# Swapping residues on a nanobody against a ModE family regulator

The target is a ModE family transcriptional regulator from Faecalibacterium.

Target sequence: MKIQEKSKGSVSVLMTQERPGSTARGPQHVMMKLQIYNTSPHFGKGIVSIMMLVRQGSSLRAACAQMGLSYSKAWRLLKSAEADLGIPLLDTQKGGTKRAGSTLTPQGEELLDRYLAFEKEAREAVFAAFEKHFKADDAFQK

Starting nanobody, numbered sequentially: QVQLVESGGGLVQPGRSLRLSCAASGYSIDDLLTAWYRQAPGKQRELVASILWTGGTNYADSVKGRFTISRDNGKNTVYLQMNSLKPEDTAVYYCNVNDRTYWGQGTQVTVSS

A model of the two together, with the target as the first chain:
């Protein structure tokens, strides 16, 4: 994108003029929220964050602490996503020495990998569209 | 599209401090999980610290109390403040965003007398 050199806006003697309130504050950033689901949208940023933290080596309890989320609520959300998608996400060993929710299931690993690849592609497309529609000219920029 | 560039590594004496920076360009990382990993020669890459979009942090036991991860969303940059460095901290340090999605090229930290 070629930004036109404005004869006035880039001159250092005009620093106070280079920051007019409304023109200096146009859309600068974009954020998106994605969820994937069968019938009810449960699988998104929250559960994905839990799964990434568990994959980094955190117990489910430690992941919840880092997120500021109660363990019992996180467990219910995970089960809701599992029920909706028909896919087990965390491997809980009953009667053993493993902590509950300490590893992802093989299906959870695959789902997380696919989601992150999908999210990456979506973020790149959203960023490009945002640049095209809000940053390509100065209609809403300084 | 998203590129991560680490800086701030170097050779220092034990007990000294370094601050690593990871500048992201392209899409904002404000709402993503960011982390520092390190890999010493002959060892597997290990998590050092992570910071979630909520601001919640996590640290490896070996660095807890000595290292601090932080983020400046205005600069799209993640930092690792490393205090009281030990020879065991010698490694290549990698910036990571969104689990396995984005990695920096790594910056060498060597702690030696």
């Amino acid at each position: 994108m070629k930004i036109q050199e404005k004869s006035k806006g880039s001159v250092s003697v005009l620093m106070t003029q280079e920051r007019p309130g409304s023109t200096a504050r146009g859309p600068q950033h974009v954020m998106m929220k994605l969820q994937i689901y069968n019938t009810s949208p449960h699988f998104g940023k929250g559960i994905v964050s839990i799964m990434m933290l568990v994959r980094q080596g955190s117990s489910l309890r430690a992941a919840c602490a880092q997120m500021g989320l109660s363990y019992s609520k996180a467990w219910r959300l995970l089960k809701s996503a599992e029920a909706d998608l028909g896919i087990p996400l965390l491997d809980t060993q009953k009667g053993g020495t493993k902590r509950a929710g300490s590893t992802l299931t093989p299906q959870g690993e695959e789902l997380l990998d696919r989601y992150l690849a999908f999210e990456k592609e979506a973020r790149e497309a959203v960023f490009a569209a945002f640049e095209k529609h809000f940053k390509a000219d100065d209609a809403f920029q300084k | 599209q998203v590129q991560l560039v680490e800086s701030g590594g170097g050779l220092v004496q034990p007990g000294r401090s370094l601050r690593l920076s990871c500048a992201a360009s392209g899409y904002s990382i404000d709402d993503l999980l960011t982390a520092w990993y390190r890999q010493a020669p002959g060892k597997q890459r290990e998590l050092v610290a992570s910071i979630l979009w909520t601001g919640g942090t996590n640290y490896a036991d070996s660095v807890k109390g000595r290292f601090t991860i932080s983020r400046d969303n205005g600069k799209n940059t993640v930092y690792l403040q490393m205090n009281s460095l030990k020879p065991e901290d010698t490694a290549v340090y990698y910036c990571n965003v969104n689990d396995r999605t984005y990695w920096g090229q790594g910056t060498q930290v060597t702690v030696s007398s």

All structures and outcomes here are computer predictions, untested by experiment.

## Design 1

What happens when the nanobody's Ile51 goes to Leu in CDR2 and Thr101 to Lys in CDR3?

Result: The pair is predicted to be harmless, but no improvement. Either side chain at 51 only grazes the target's Gln66. The nanobody shifts, and Lys101 trades threonine's packing against target Lys120 for a salt bridge to target Asp113. Gains and losses may cancel. The starting design remains the template, the best so far.

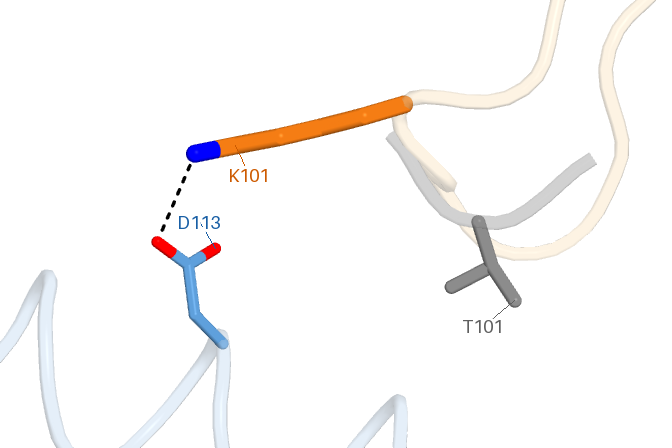
Thr101 to Lys near target Asp113, with the old binder overlaid on the new pose (old side chain gray, new orange, target blue). These views use one predicted model apiece and draw its polar contacts as dashes; the discussion ignores those that don't recur across predictions.

## Design 2

How do Trp53 to Leu in CDR2 and Asn98 to Lys in CDR3 fare?

Result: They are expected to reduce affinity sharply and are dropped. Leu53 loses tryptophan's contact with target Lys45, and the binder's Asp31 lets go of that lysine too. Lys98 turns a hydrogen bond to target Glu119 into a salt bridge, but brings its positive charge near target Arg123. Either swap could be responsible.

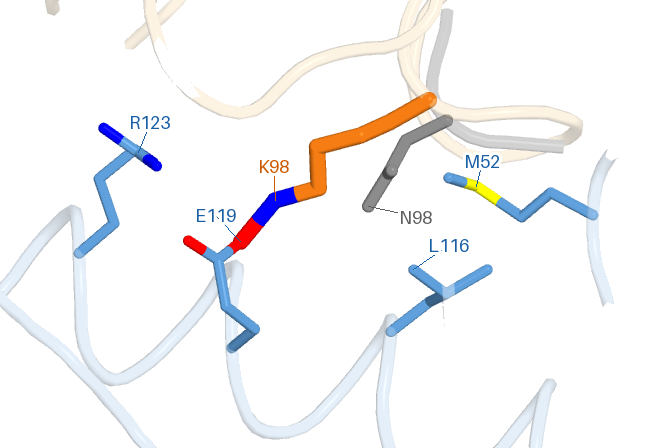
Asn98 to Lys among target Met52, Leu116, Glu119 and Arg123.

## Design 3

What does Ser50 to Ala do in CDR2?

Result: This is a poorer predicted binder, so serine stays. Ser50 hydrogen-bonds to the target's Gln56 and Gln66, also reaching the latter through a backbone bond. Alanine has no hydroxyl and merely brushes Gln56 as the nanobody moves, suggesting that these glutamines favor a polar partner.

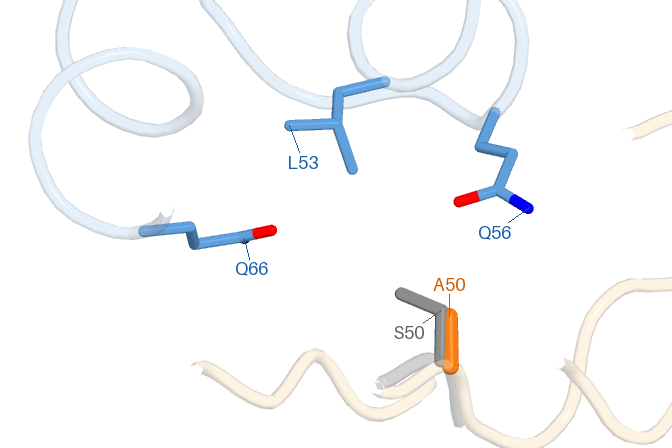
Ser50 to Ala beside target Leu53, Gln56 and Gln66.

## Design 4

What about Gly56 to Ala, also in CDR2?

Result: The swap is computed to be unfavorable and is discarded. Glycine's backbone hydrogen bond to target Gln66 gives way to simple packing, and the binder's Arg100 loses its salt bridge to target Asp113. Even a methyl group may disturb the loop's close approach.

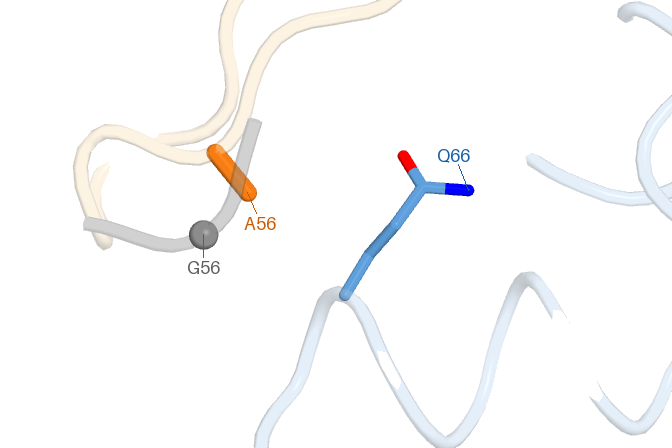
Gly56 to Ala next to target Gln66.

## Design 5

What follows from Asp31 to Tyr in CDR1 with Gly56 to Ile in CDR2?

Result: Binding is predicted to weaken greatly, and neither swap is kept. The complex is too uncertain to read new contacts from. Tyrosine cannot reproduce Asp31's salt bridges to target Lys45 and Arg123, and isoleucine adds bulk where alanine already fared poorly, so both are plausible causes.

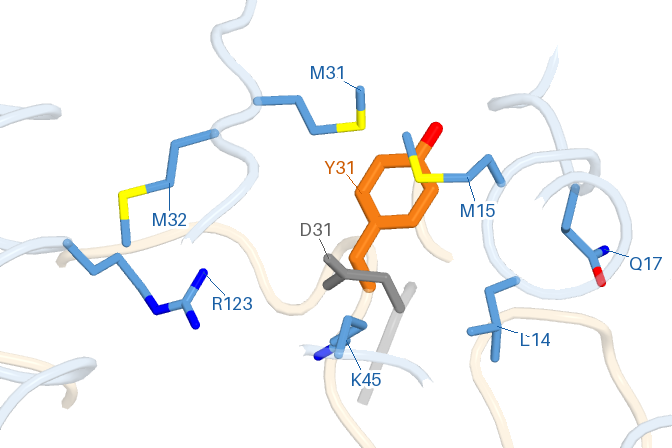
Asp31 to Tyr, with target residues including Lys45 and Arg123.

## Design 6

How do Ile51 to Phe in CDR2 and Asp99 to Gly in CDR3 compare with the template?

Result: They make a far poorer predicted binder, and the template stands. Phe51, like isoleucine, hardly reaches target Gln66. Gly99 gives up a salt bridge to target Arg55 and most of the packing against target Met52 and Leu116. That loss is the likelier cause, though Phe51 could contribute to the altered pose.

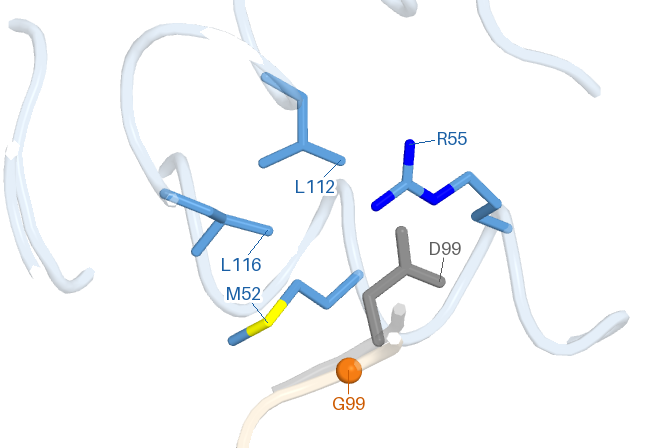
Asp99 to Gly facing target Met52, Arg55, Leu112 and Leu116.

## Design 7

What is the effect of Thr54 to Asn in CDR2?

Result: It is expected to enhance affinity, and this design becomes the template. Thr54 hydrogen-bonds to the target backbone at Gln66, whereas asparagine, with its longer reach, bonds at Met67. As the nanobody resettles, its Tyr37 replaces Ser50 in bonding to target Gln56, and its Tyr27 meets target Glu124. The gain may come from this wider adjustment.

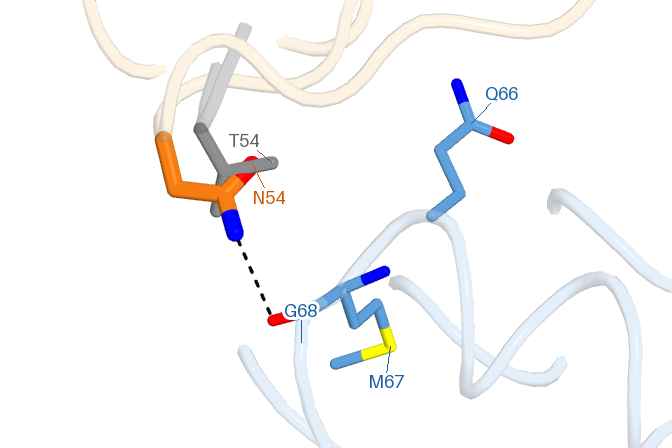
Thr54 to Asn alongside target Gln66, Met67 and Gly68.

## Design 8

What do Gly56 to Thr and Thr57 to Tyr do together in CDR2?

Result: The pair is predicted to be harmful and is set aside. Thr56 hydrogen-bonds to target Gln66, including its backbone, while position 57 remains peripheral. But the binder moves: its Ser50 loses a bond to Gln66, and its Leu52 and Asn54 release target Met67. A side chain at 56 may again be unsettling the loop.

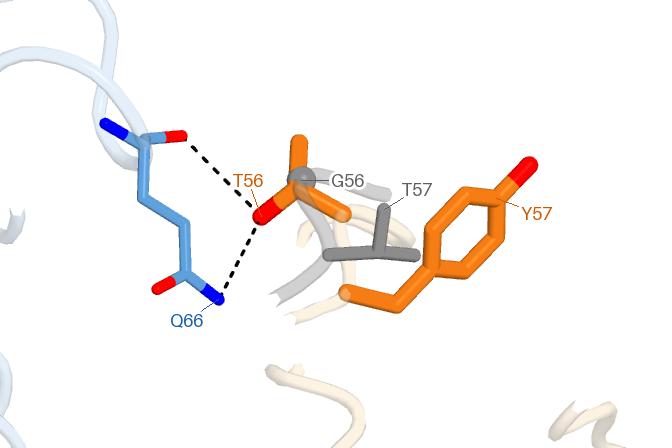
Gly56 to Thr and Thr57 to Tyr near target Gln66.

## Design 9

What comes of Asn58 to Gly in CDR2 and Asn98 to Gln in CDR3?

Result: The combination is predicted to strengthen binding and is carried forward. Position 58 has little target contact before or after. Gln98 keeps the hydrogen bond to target Glu119 and, one methylene longer, also rests against target Met52 and Leu116. That packing is a plausible reason, although the swaps are not tried separately.

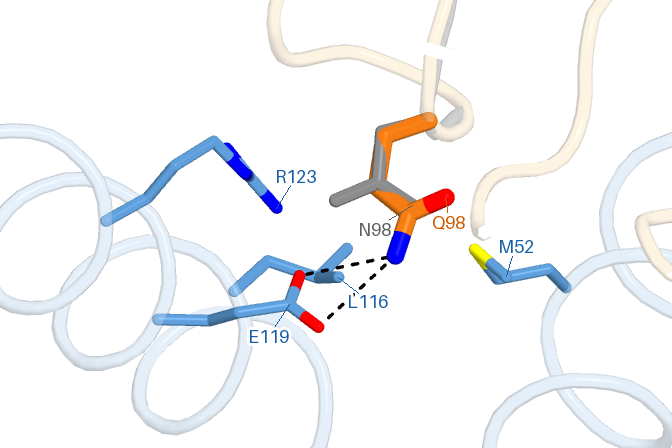
Asn98 to Gln among target Met52, Leu116, Glu119 and Arg123.

## Design 10

What happens in CDR2 with Trp53 to Val and Gly58 back to Asn?

Result: Affinity is expected to fall, so the template is unchanged. Trp53 lies against target Lys45 and hydrogen-bonds to target Ser49; valine, small and nonpolar, only skims the lysine. Asn58 now contacts target Gln66. Both designs that shrink Trp53 do poorly, hinting that the large ring matters, though each carries a second swap.

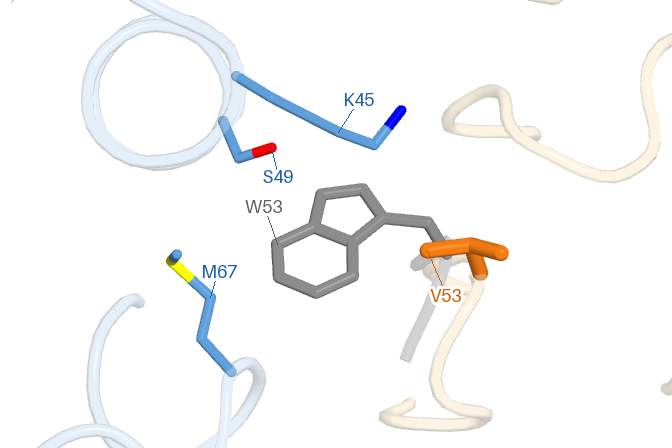
Trp53 to Val near target Lys45, Ser49 and Met67.

## Design 11

How does Gly26 to Ser in CDR1 fare?

Result: It is computed to be neutral and is not adopted. Both residues sit at the fringe of target Phe127, where a small polar side chain apparently has little to gain or disturb.

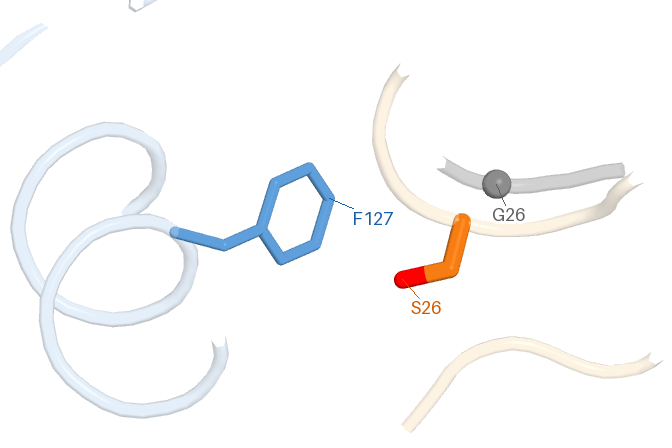
Gly26 to Ser near target Phe127.

## Design 12

What about Leu32 to Val in CDR1 with Arg100 to Asp in CDR3?

Result: Predicted binding is about the same, and the template stays. The shorter Val32 largely withdraws from target Arg123. Reversing the charge at 100 removes a likely repulsion with target Arg55 and moves the salt bridge from target Asp113 to Lys120. The binder's Thr101 and Tyr102 leave that lysine as the complex rearranges, so the exchanges may even out.

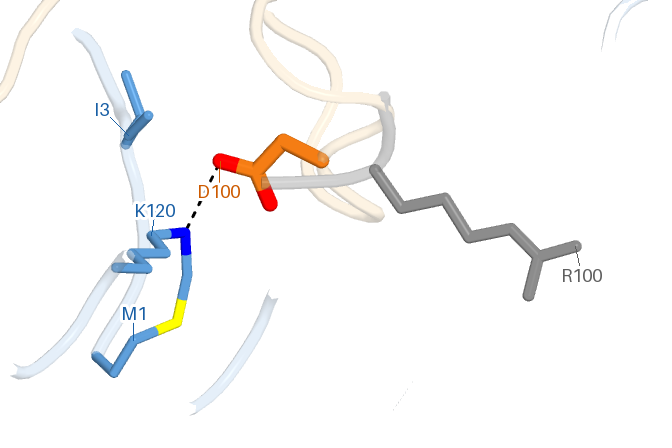
Arg100 to Asp with target Met1, Ile3 and Lys120, the old binder overlaid on the new pose.

## Design 13

What follows from Gly26 to Ile in CDR1 and Leu52 to Trp in CDR2?

Result: The pair is computed to be strongly unfavorable and is dropped. No reliable binding arrangement emerges. Leu52 sits against target Met67, where tryptophan may be too large. Position 26 is peripheral, but accepting serine does not mean it accepts isoleucine.

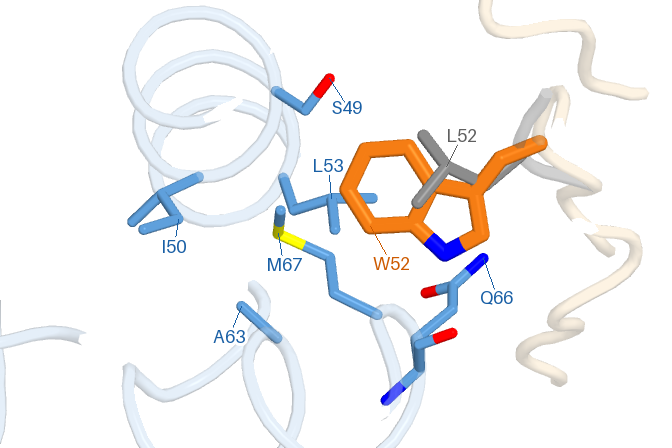
Leu52 to Trp overlaid on the earlier pose, with target residues including Leu53, Gln66 and Met67.

## Design 14

How do Leu32 to Pro in CDR1 and Gln98 back to Asn in CDR3 perform?

Result: They are predicted to weaken binding, and neither is retained. Pro32 contacts target Lys45 and Met52 instead of Arg123. Asn98 keeps target Leu116 but loses Met52 and the Glu119 hydrogen bond. The shift also puts the binder's Asp31 near the like-charged Glu119, which may add to the cost.

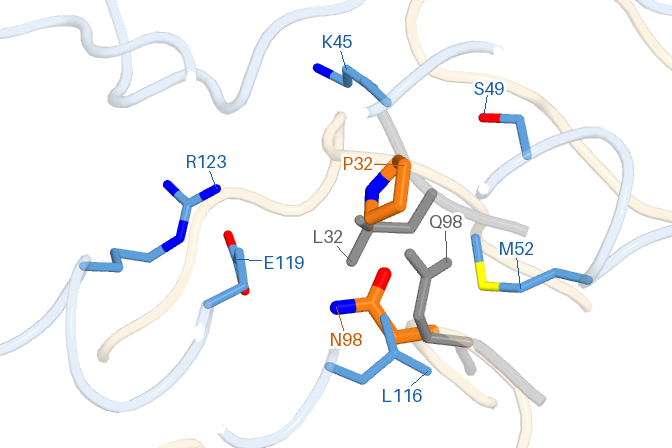
Gln98 to Asn and Leu32 to Pro, with target residues including Lys45, Met52, Leu116 and Glu119.

## Design 15

What do Ser28 to Pro and Thr34 to Ala do in CDR1?

Result: They are predicted to be helpful, and both are kept. Neither original residue has a lasting target contact, nor does Ala34. Pro28 lays its ring against target Phe127 and makes a backbone hydrogen bond to target Arg123. The repositioned nanobody also engages a target loop: its Asp30 forms a salt bridge with Arg19, and its Trp53 and Asn73 bond to the backbone of Gln17. Proline may stiffen CDR1, though Ala34 could help indirectly.

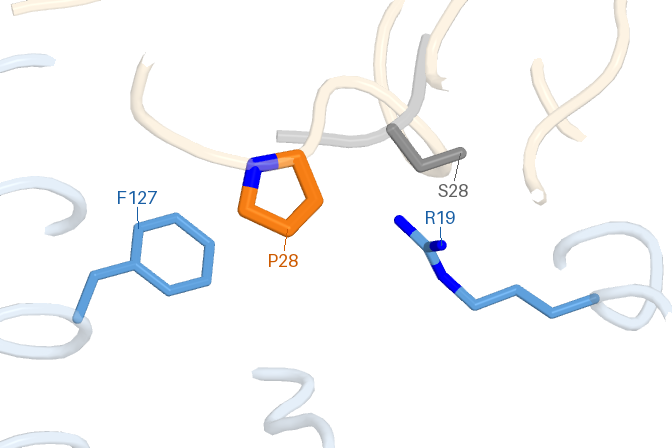
Ser28 to Pro with target Arg19 and Phe127.

## The best design

Design 15 is a far better predicted binder than the start, with a confidently modelled interface. It carries Ser28 to Pro, Thr34 to Ala, Thr54 to Asn, Asn58 to Gly and Asn98 to Gln.

Final sequence: QVQLVESGGGLVQPGRSLRLSCAASGYPIDDLLAAWYRQAPGKQRELVASILWNGGTGYADSVKGRFTISRDNGKNTVYLQMNSLKPEDTAVYYCNVQDRTYWGQGTQVTVSS

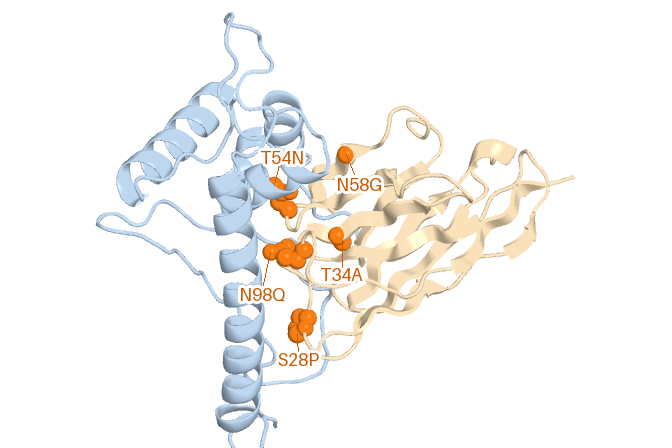
The final complex, with the target pale blue, the binder pale orange and the changed side chains as orange spheres.

## What this target wants

In CDR1, the predictions favor ring-shaped Tyr27 and Pro28 against target Phe127, and acidic residues at 30 and 31 for target Arg19 and Arg123. Hydrophobic Leu33 covers target Met52 and Leu53.

In CDR2, they favor a hydroxyl at 50 and glycine at 56 for target Gln66, a leucine-sized residue at 52, a large aromatic at 53 against target Met15 and Lys45, and an amide at 54 to bond with the target backbone.

In CDR3, Gln98 and Asp99 combine packing against target Met52 and Leu116 with polar links to target Glu119 and Arg55, respectively. Position 100 appears to accept either charge.

The predictions argue most directly against removing Ser50's hydroxyl or adding a side chain at 56. Paired swaps also caution against shrinking Trp53, enlarging Leu52, placing a positive charge at 98, or losing the acids at 31 and 99.